Scientist: The target is an integrase DNA-binding domain-containing protein from Pseudomonadota: MLTDTAVRNAKPKDKPYKIADSGGLYLLVKSAGKYWRMDYRYADKRKTLAIGVYPTVTLTAARKKRDEARELLTKEVDPALAKAVNKQVKKHANENTFQAIALE

The starting nanobody, numbered sequentially along its chain, is: QVQLQESGGGSVQAGGSLRLSCVASGSIISILDVDWYRQAPGKQRELVAGILIDGFTAYGDFVKGRFTISRDNAKNTVYLQMDSLKPEDTAVYYCAALDLRPDEPLKEYWGHGTQVTVSS

Backbone model:
Amino acid sequence: MLTDTAVRNAKPKDKPYKIADSGGLYLLVKSAGKYWRMDYRYADKRKTLAIGVYPTVTLTAARKKRDEARELLTKEVDPALAKAVNKQVKKHANENTFQAIALE
Amino acid sequence: QVQLQESGGGSVQAGGSLRLSCVASGSIISILDVDWYRQAPGKQRELVAGILIDGFTAYGDFVKGRFTISRDNAKNTVYLQMDSLKPEDTAVYYCAALDLRPDEPLKEYWGHGTQVTVSS
């Protein structure tokens, strides 16, 4: 399992690399930055969920997002699809709010 | 095999604009993390911008709002819009992609680069 110190001290190498935590969560280390990903299986396919960017998303927050995604999987919901739907719903809600204000 | 082809480089005057394109083949751009890097002669390669598979974008500190990365899934292309160009932006610009499929070895793919030259 990762520690806060291990995450903070991870440095880019010549090639991108992964540092595993648990439950499919890992830190992807690239010259561009450190990114939280979660490998999982859904409908007999292996997939990867983008969780967030360190340090904006901390180790604790990444683990919480992993656990939320794992809960969706127990309900046979693809976390990647759920994430995409929620983003679209939020966009439409914001647009409707701005439109209502503009019409006043 | 994923192949990346950059285009859109060239010479412009300071203050001008260019739009770089990175077209992917052999894979779908939406399952790749795509980054733009640059390297000037005698300098280390540095991140310009990146776009993640979920659409999150990141920029190098030197960009300061002048560049915008975007993705067009229908054209399998990532763009870098570069505005307010400075002579310091003169470099070879590279598109790099990281394939995140768990069933494959972690693989990084690089384009051949496109030259950007900004005259004072």

Colleague: Every structure and outcome here is computed, and none is measured.

Scientist: The first candidate makes the swaps Phe56Arg and Ala58Tyr in the binder's CDR2, and Leu100Ser in CDR3. Phe56 touches target Val53, Ala58 has no steady partner, and Leu100 contacts target Arg37 and Thr48. What happens?

Colleague: A large predicted gain makes this the parent sequence. Arg56 keeps the Val53 contact, Tyr58 hydrogen-bonds to target Lys30 and rests on Ala32, and Ser100 hydrogen-bonds to target Lys18, Tyr26 and Arg37 while touching Leu28. These polar contacts probably help, though no swap can be credited alone.

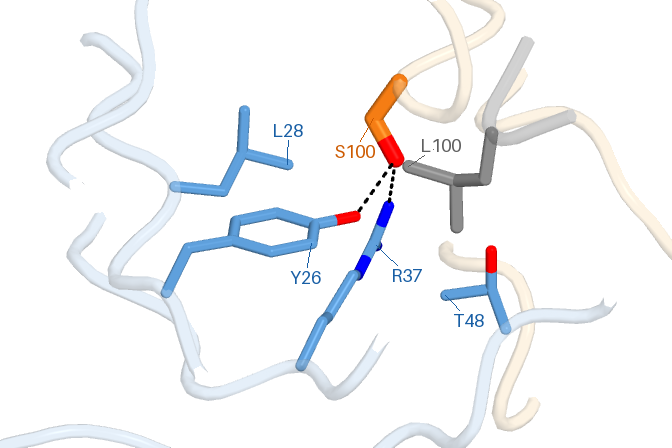
Leu100Ser beside target Tyr26, Leu28, Arg37 and Thr48, with the old side chain gray, the new orange and the target blue. Dashes in these pictures mark polar contacts in a single prediction; the text goes by what most predictions agree on, which may be fewer bonds.

Scientist: What about Ser100Asp, Glu104Ile and Glu108Met? Ser100 holds that network, while Glu104 and Glu108 graze target Lys18 and Pro16, respectively.

Colleague: The candidate comes out far behind in the prediction, with no reliable binding pose. Disturbing the serine's network may contribute.

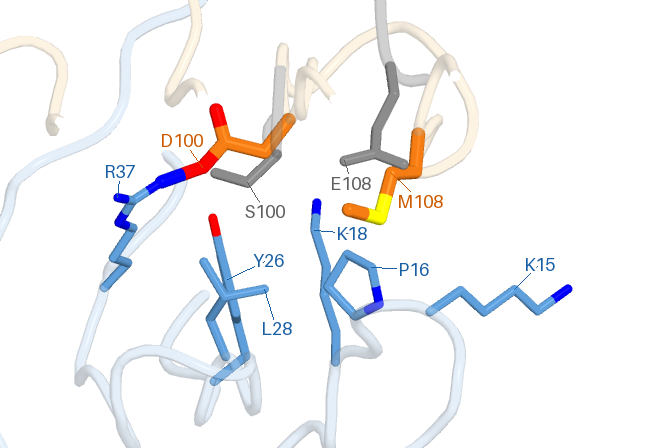
Ser100Asp and Glu108Met with target Pro16, Lys18, Tyr26 and Arg37.

Scientist: Next are Asp33Trp, Pro102Glu and Asp103Lys. Asp33, in CDR1, forms salt bridges with target Lys30 and Arg37; the other two brush Lys18.

Colleague: The modelled interaction gets much weaker, and the placement is uncertain. Tryptophan cannot pair with those positive charges, which is one plausible cause.

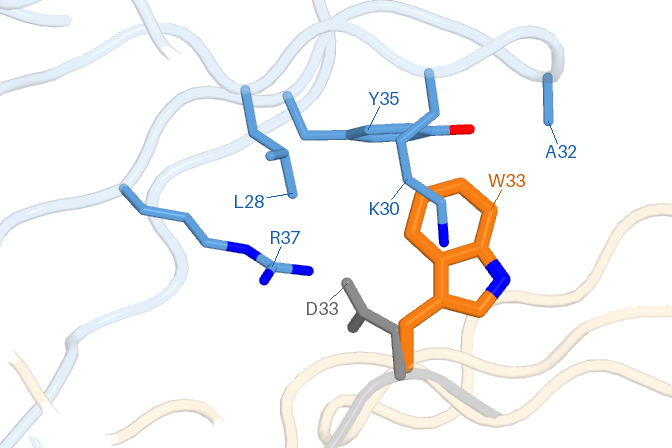
Asp33Trp laid onto the parent's pose, near target Lys30, Tyr35 and Arg37.

Scientist: And Leu52Ala, Leu98Met and Ser100Thr? Leu52 lies against target Tyr35, Leu98 against Pro16, Leu28 and Lys30, and Ser100 bonds to Lys18, Tyr26 and Arg37.

Colleague: That is a large predicted loss, without a trustworthy pose. Alanine offers less packing surface and threonine's methyl might crowd the network, but the effects cannot be separated.

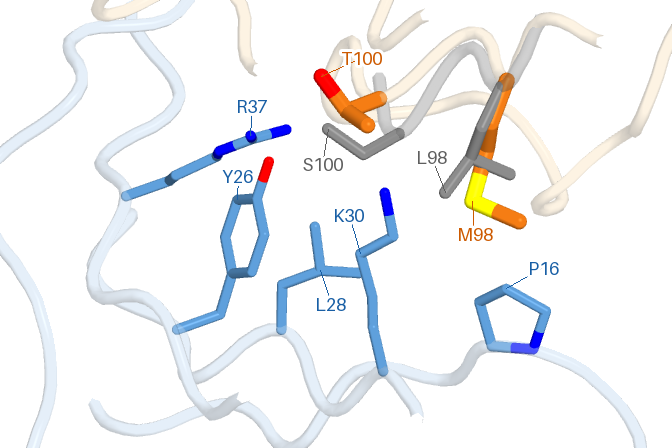
Ser100Thr and Leu98Met laid onto the parent's pose, with target Pro16, Tyr26, Leu28 and Arg37.

Scientist: Suppose Ser100Asp comes with Ile31Asp and Tyr58Phe. Besides the serine's network, that involves Tyr58's contacts with target Lys30 and Ala32. Ile31, in CDR1, has no steady contact.

Colleague: This is expected to reduce affinity. Asp100 forms salt bridges with target Lys18 and Arg37 but loses the serine's backbone bonds. Phe58 still touches Ala32, yet lacks the hydroxyl for Lys30. The new charge pairs apparently fail to compensate.

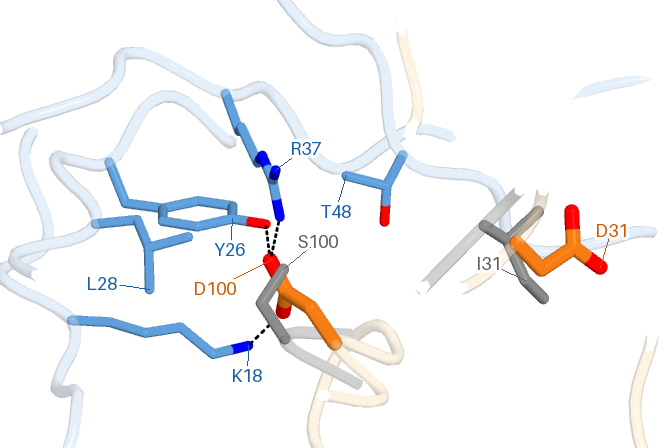
Ser100Asp and Ile31Asp, with target Lys18, Tyr26 and Arg37.

Scientist: How does Leu52Phe fare alone, given the leucine's contact with target Tyr35?

Colleague: It falls far behind in the prediction, and no dependable pose emerges. The ring may be too bulky for that space.

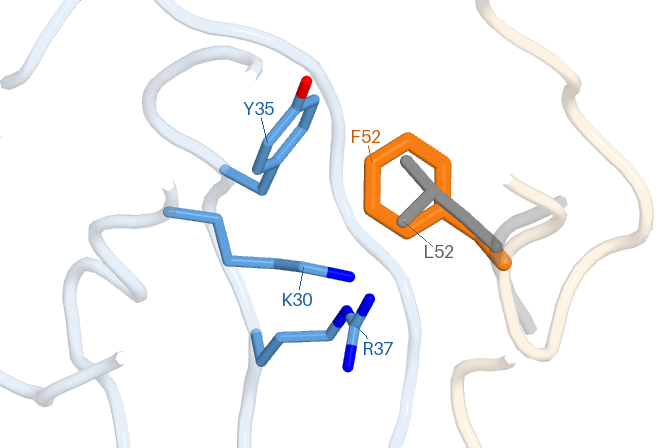
Leu52Phe near target Lys30, Tyr35 and Arg37.

Scientist: Consider Asp33Ser, Ile53Tyr and Tyr58Trp. Asp33 pairs with target Lys30 and Arg37, Ile53 sits against Arg37 and Ala50, and Tyr58 contacts Lys30 and Ala32.

Colleague: The predicted loss is large, and the binder's position is unresolved. Removing the charge or enlarging the CDR2 side chains could each be responsible.

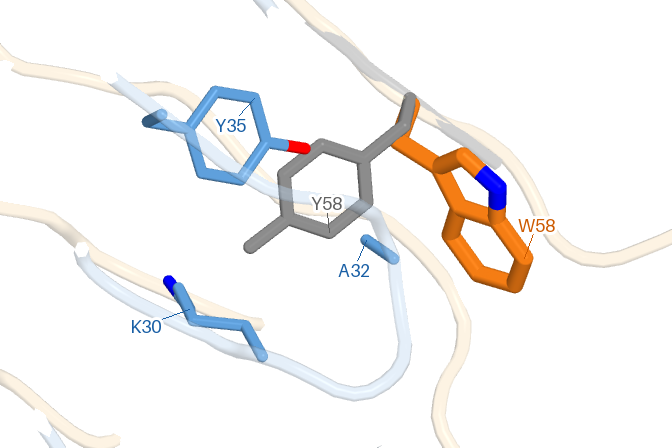
Tyr58Trp laid onto the parent's pose, with target Lys30, Ala32 and Tyr35.

Scientist: What of Ile53Leu, Glu104Tyr and Leu106Glu? Ile53 meets target Arg37 and Ala50, Glu104 skims Lys18, and Leu106 covers Pro16, Tyr17 and Lys18.

Colleague: The modelled interaction becomes much weaker. Leu53 keeps both partners, Tyr104 has none, and Glu106 retains only Lys18. Binder Asp33 also loses its bridge to target Lys30. A charged group probably covers the Pro16 patch poorly.

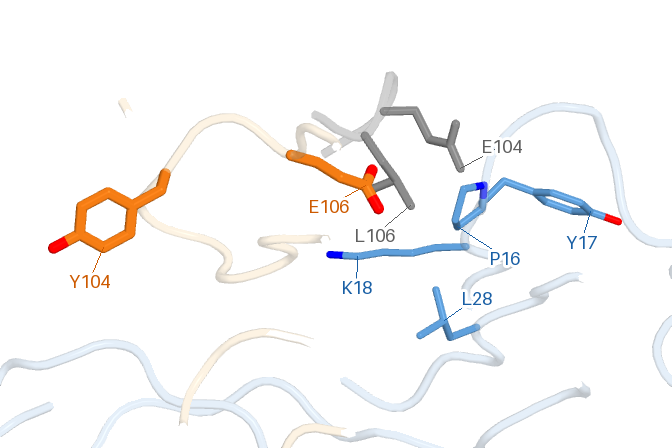
Leu106Glu and Glu104Tyr with target Pro16, Tyr17 and Lys18.

Scientist: And Ile53Val by itself, where isoleucine touches target Arg37 and Ala50?

Colleague: It is expected to reduce affinity. Valine, one carbon smaller, hardly reaches either residue, suggesting that the extra reach matters.

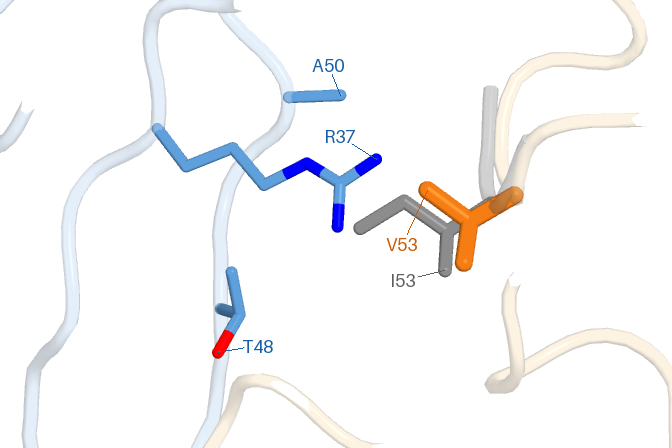
Ile53Val beside target Arg37, Thr48 and Ala50.

Scientist: What does Leu106Tyr do to the leucine's hold on target Pro16, Tyr17 and Lys18?

Colleague: It comes out behind in the prediction. Tyrosine keeps Pro16 and Tyr17, adds target Lys15 and bonds to the Pro16 backbone, but leaves Lys18. Keeping that contact may matter more than reaching further.

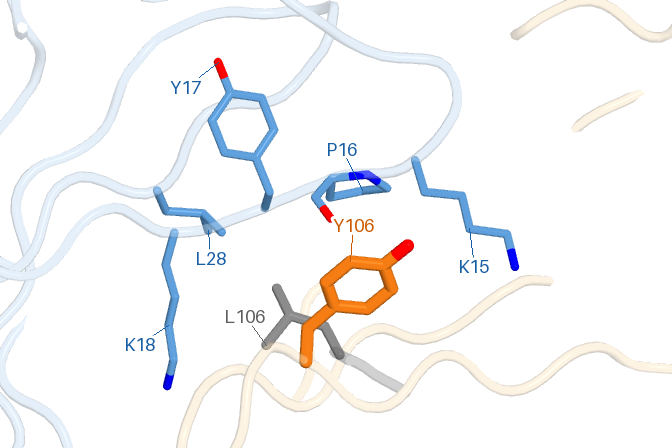
Leu106Tyr with target Lys15, Pro16, Tyr17 and Lys18.

Scientist: Take Arg101His in CDR3. The arginine's backbone hydrogen-bonds to target Lys18.

Colleague: The result is a predicted loss. Histidine instead rests on target Arg46 and bonds to its backbone, seemingly a poor trade for the Lys18 bond.

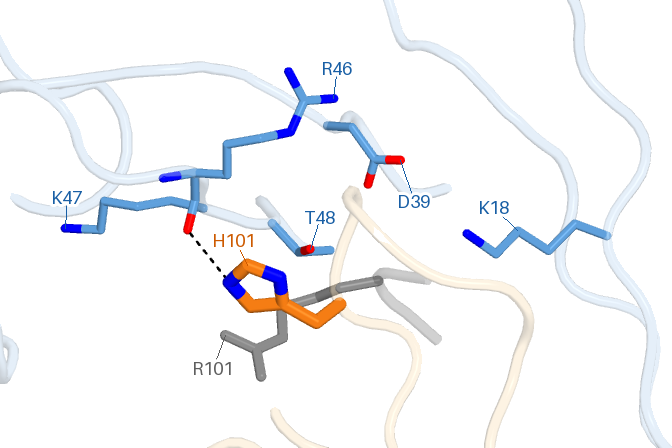
Arg101His with target Lys18, Arg46, Lys47 and Thr48.

Scientist: How about Pro102Tyr, Pro105Arg and Leu106Pro? Pro102 grazes target Lys18, Pro105 has no steady partner, and Leu106 spans Pro16, Tyr17 and Lys18.

Colleague: The modelled interaction gets stronger, and this becomes the parent sequence. Tyr102 lies against target Asp39 and Arg46, hydrogen-bonding to Asp39 and the Tyr40 backbone. Pro106 keeps all three contacts, while Arg105 makes none. The tyrosine plausibly adds an anchor, though moving the prolines could also reshape the loop.

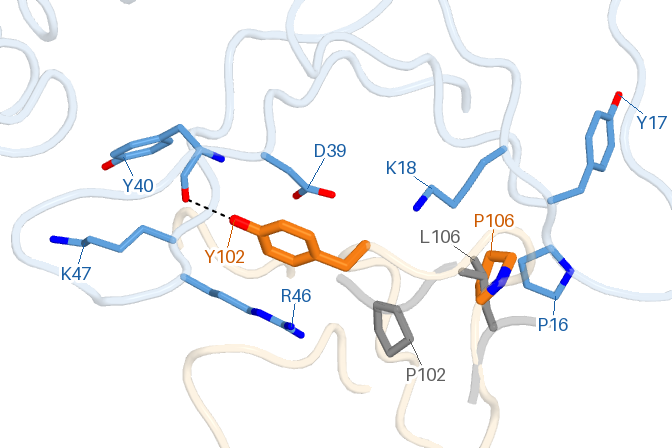
Leu106Pro and Pro102Tyr with target Pro16, Lys18, Asp39, Tyr40 and Arg46.

Scientist: Now Ile31Asp alone, at a position with no steady target contact?

Colleague: It is expected to enhance affinity and joins the parent sequence. Asp31 has no steady contact either, although binder Arg101 now touches target Lys47. The contacts give no clear explanation; distant attraction to this basic surface is one possibility.

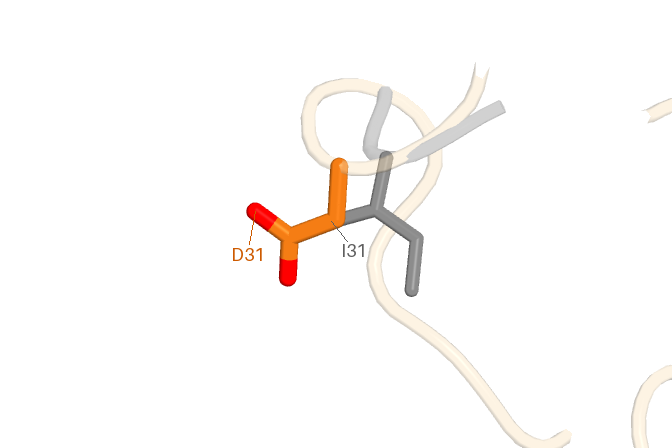
Ile31Asp, with no target residue close enough to be drawn.

Scientist: Then Asp35Tyr, Leu52Asn and Tyr58Glu? Binder Asp35 brushes target Lys30, Leu52 leans on target Tyr35, and Tyr58 contacts Lys30 and Ala32.

Colleague: This trails far behind in the prediction, with no credible pose. Polar replacements at 52 and 58 may sacrifice useful packing.

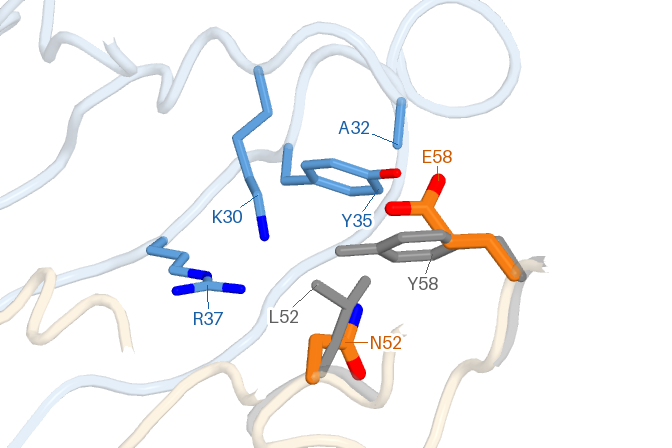
Tyr58Glu and Leu52Asn laid onto the parent's pose, with target Lys30, Ala32 and Tyr35.

Scientist: What follows from Tyr102Pro, Arg105Glu and Pro106Leu? Tyr102 now engages target Asp39, Tyr40, Arg41 and Arg46, Arg105 has no partner, and Pro106 covers Pro16 through Lys18.

Colleague: A large predicted loss. Pro102 scarcely reaches Asp39, Glu105 has no partner, and Leu106 keeps the patch, adding target Leu28. Binder Ser100 loses Leu28, and Arg101 loses target Lys47 and Thr48. This fits an anchoring role for Tyr102 without isolating it.

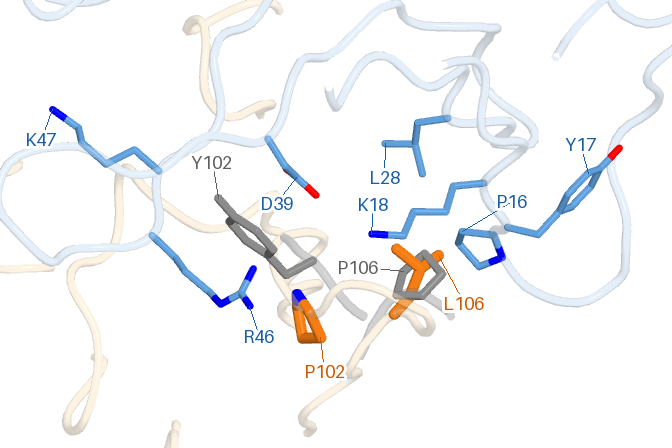
Tyr102Pro and Pro106Leu with target Pro16, Lys18, Asp39 and Arg46.

Scientist: And Leu98Asp, Arg101Gln and Pro106Asn? Leu98 touches target Pro16, Leu28 and Lys30, Arg101 contacts Arg46 through Thr48, and Pro106 covers Pro16 through Lys18.

Colleague: These are expected to reduce affinity sharply. Asp98 and Asn106 make only glancing contacts, while Gln101 bonds to target Lys18, Arg46 and Thr48. Binder Asp33 loses target Lys30, and Ser100 loses its side-chain bond to Tyr26. New hydrogen bonds seem unable to replace the nonpolar packing.

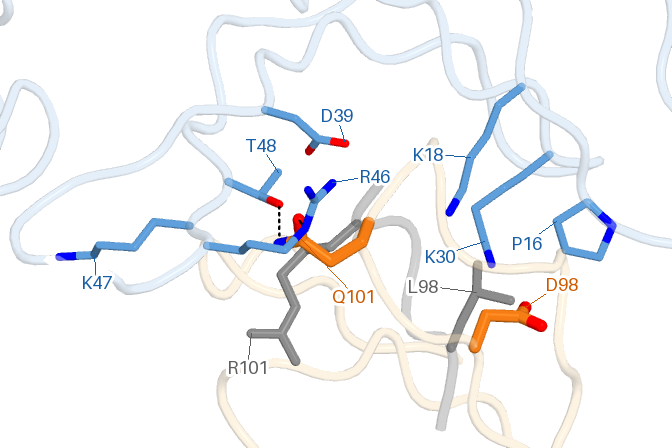
Arg101Gln and Leu98Asp with target Pro16, Lys18, Lys30, Arg46 and Thr48.

Scientist: Which design is best overall?

Colleague: The one carrying Ile31Asp, Phe56Arg, Ala58Tyr, Leu100Ser, Pro102Tyr, Pro105Arg and Leu106Pro. It has a confidently modelled interface and a large predicted gain over the start: QVQLQESGGGSVQAGGSLRLSCVASGSIISDLDVDWYRQAPGKQRELVAGILIDGRTYYGDFVKGRFTISRDNAKNTVYLQMDSLKPEDTAVYYCAALDSRYDERPKEYWGHGTQVTVSS

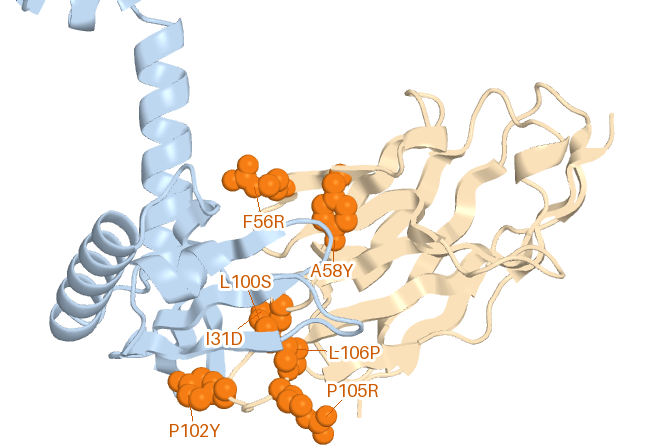
The final complex, with the target pale blue, the binder pale orange and the changed side chains as orange spheres.

Scientist: So what does this target want from a binder?

Colleague: In CDR1, the predictions favor Asp33 paired with target Lys30 and Arg37, and aspartate over isoleucine at 31. In CDR2, they favor fitted aliphatic side chains, Leu52 against target Tyr35 and Ile53 against Arg37 and Ala50, plus Tyr58's hydroxyl for Lys30.

In CDR3, they favor nonpolar Leu98 and Pro106 around target Pro16, small polar Ser100 among Lys18, Tyr26 and Arg37, Arg101 along Arg46 through Thr48, and Tyr102 beside Asp39 and Tyr40.

The single swaps argue against phenylalanine at 52, valine at 53, histidine at 101 and tyrosine at 106. Combined swaps suggest, less firmly, avoiding charge loss at 33 and acidic residues at 58, 98, 100 and 106, even though the target surface is rich in positive charge.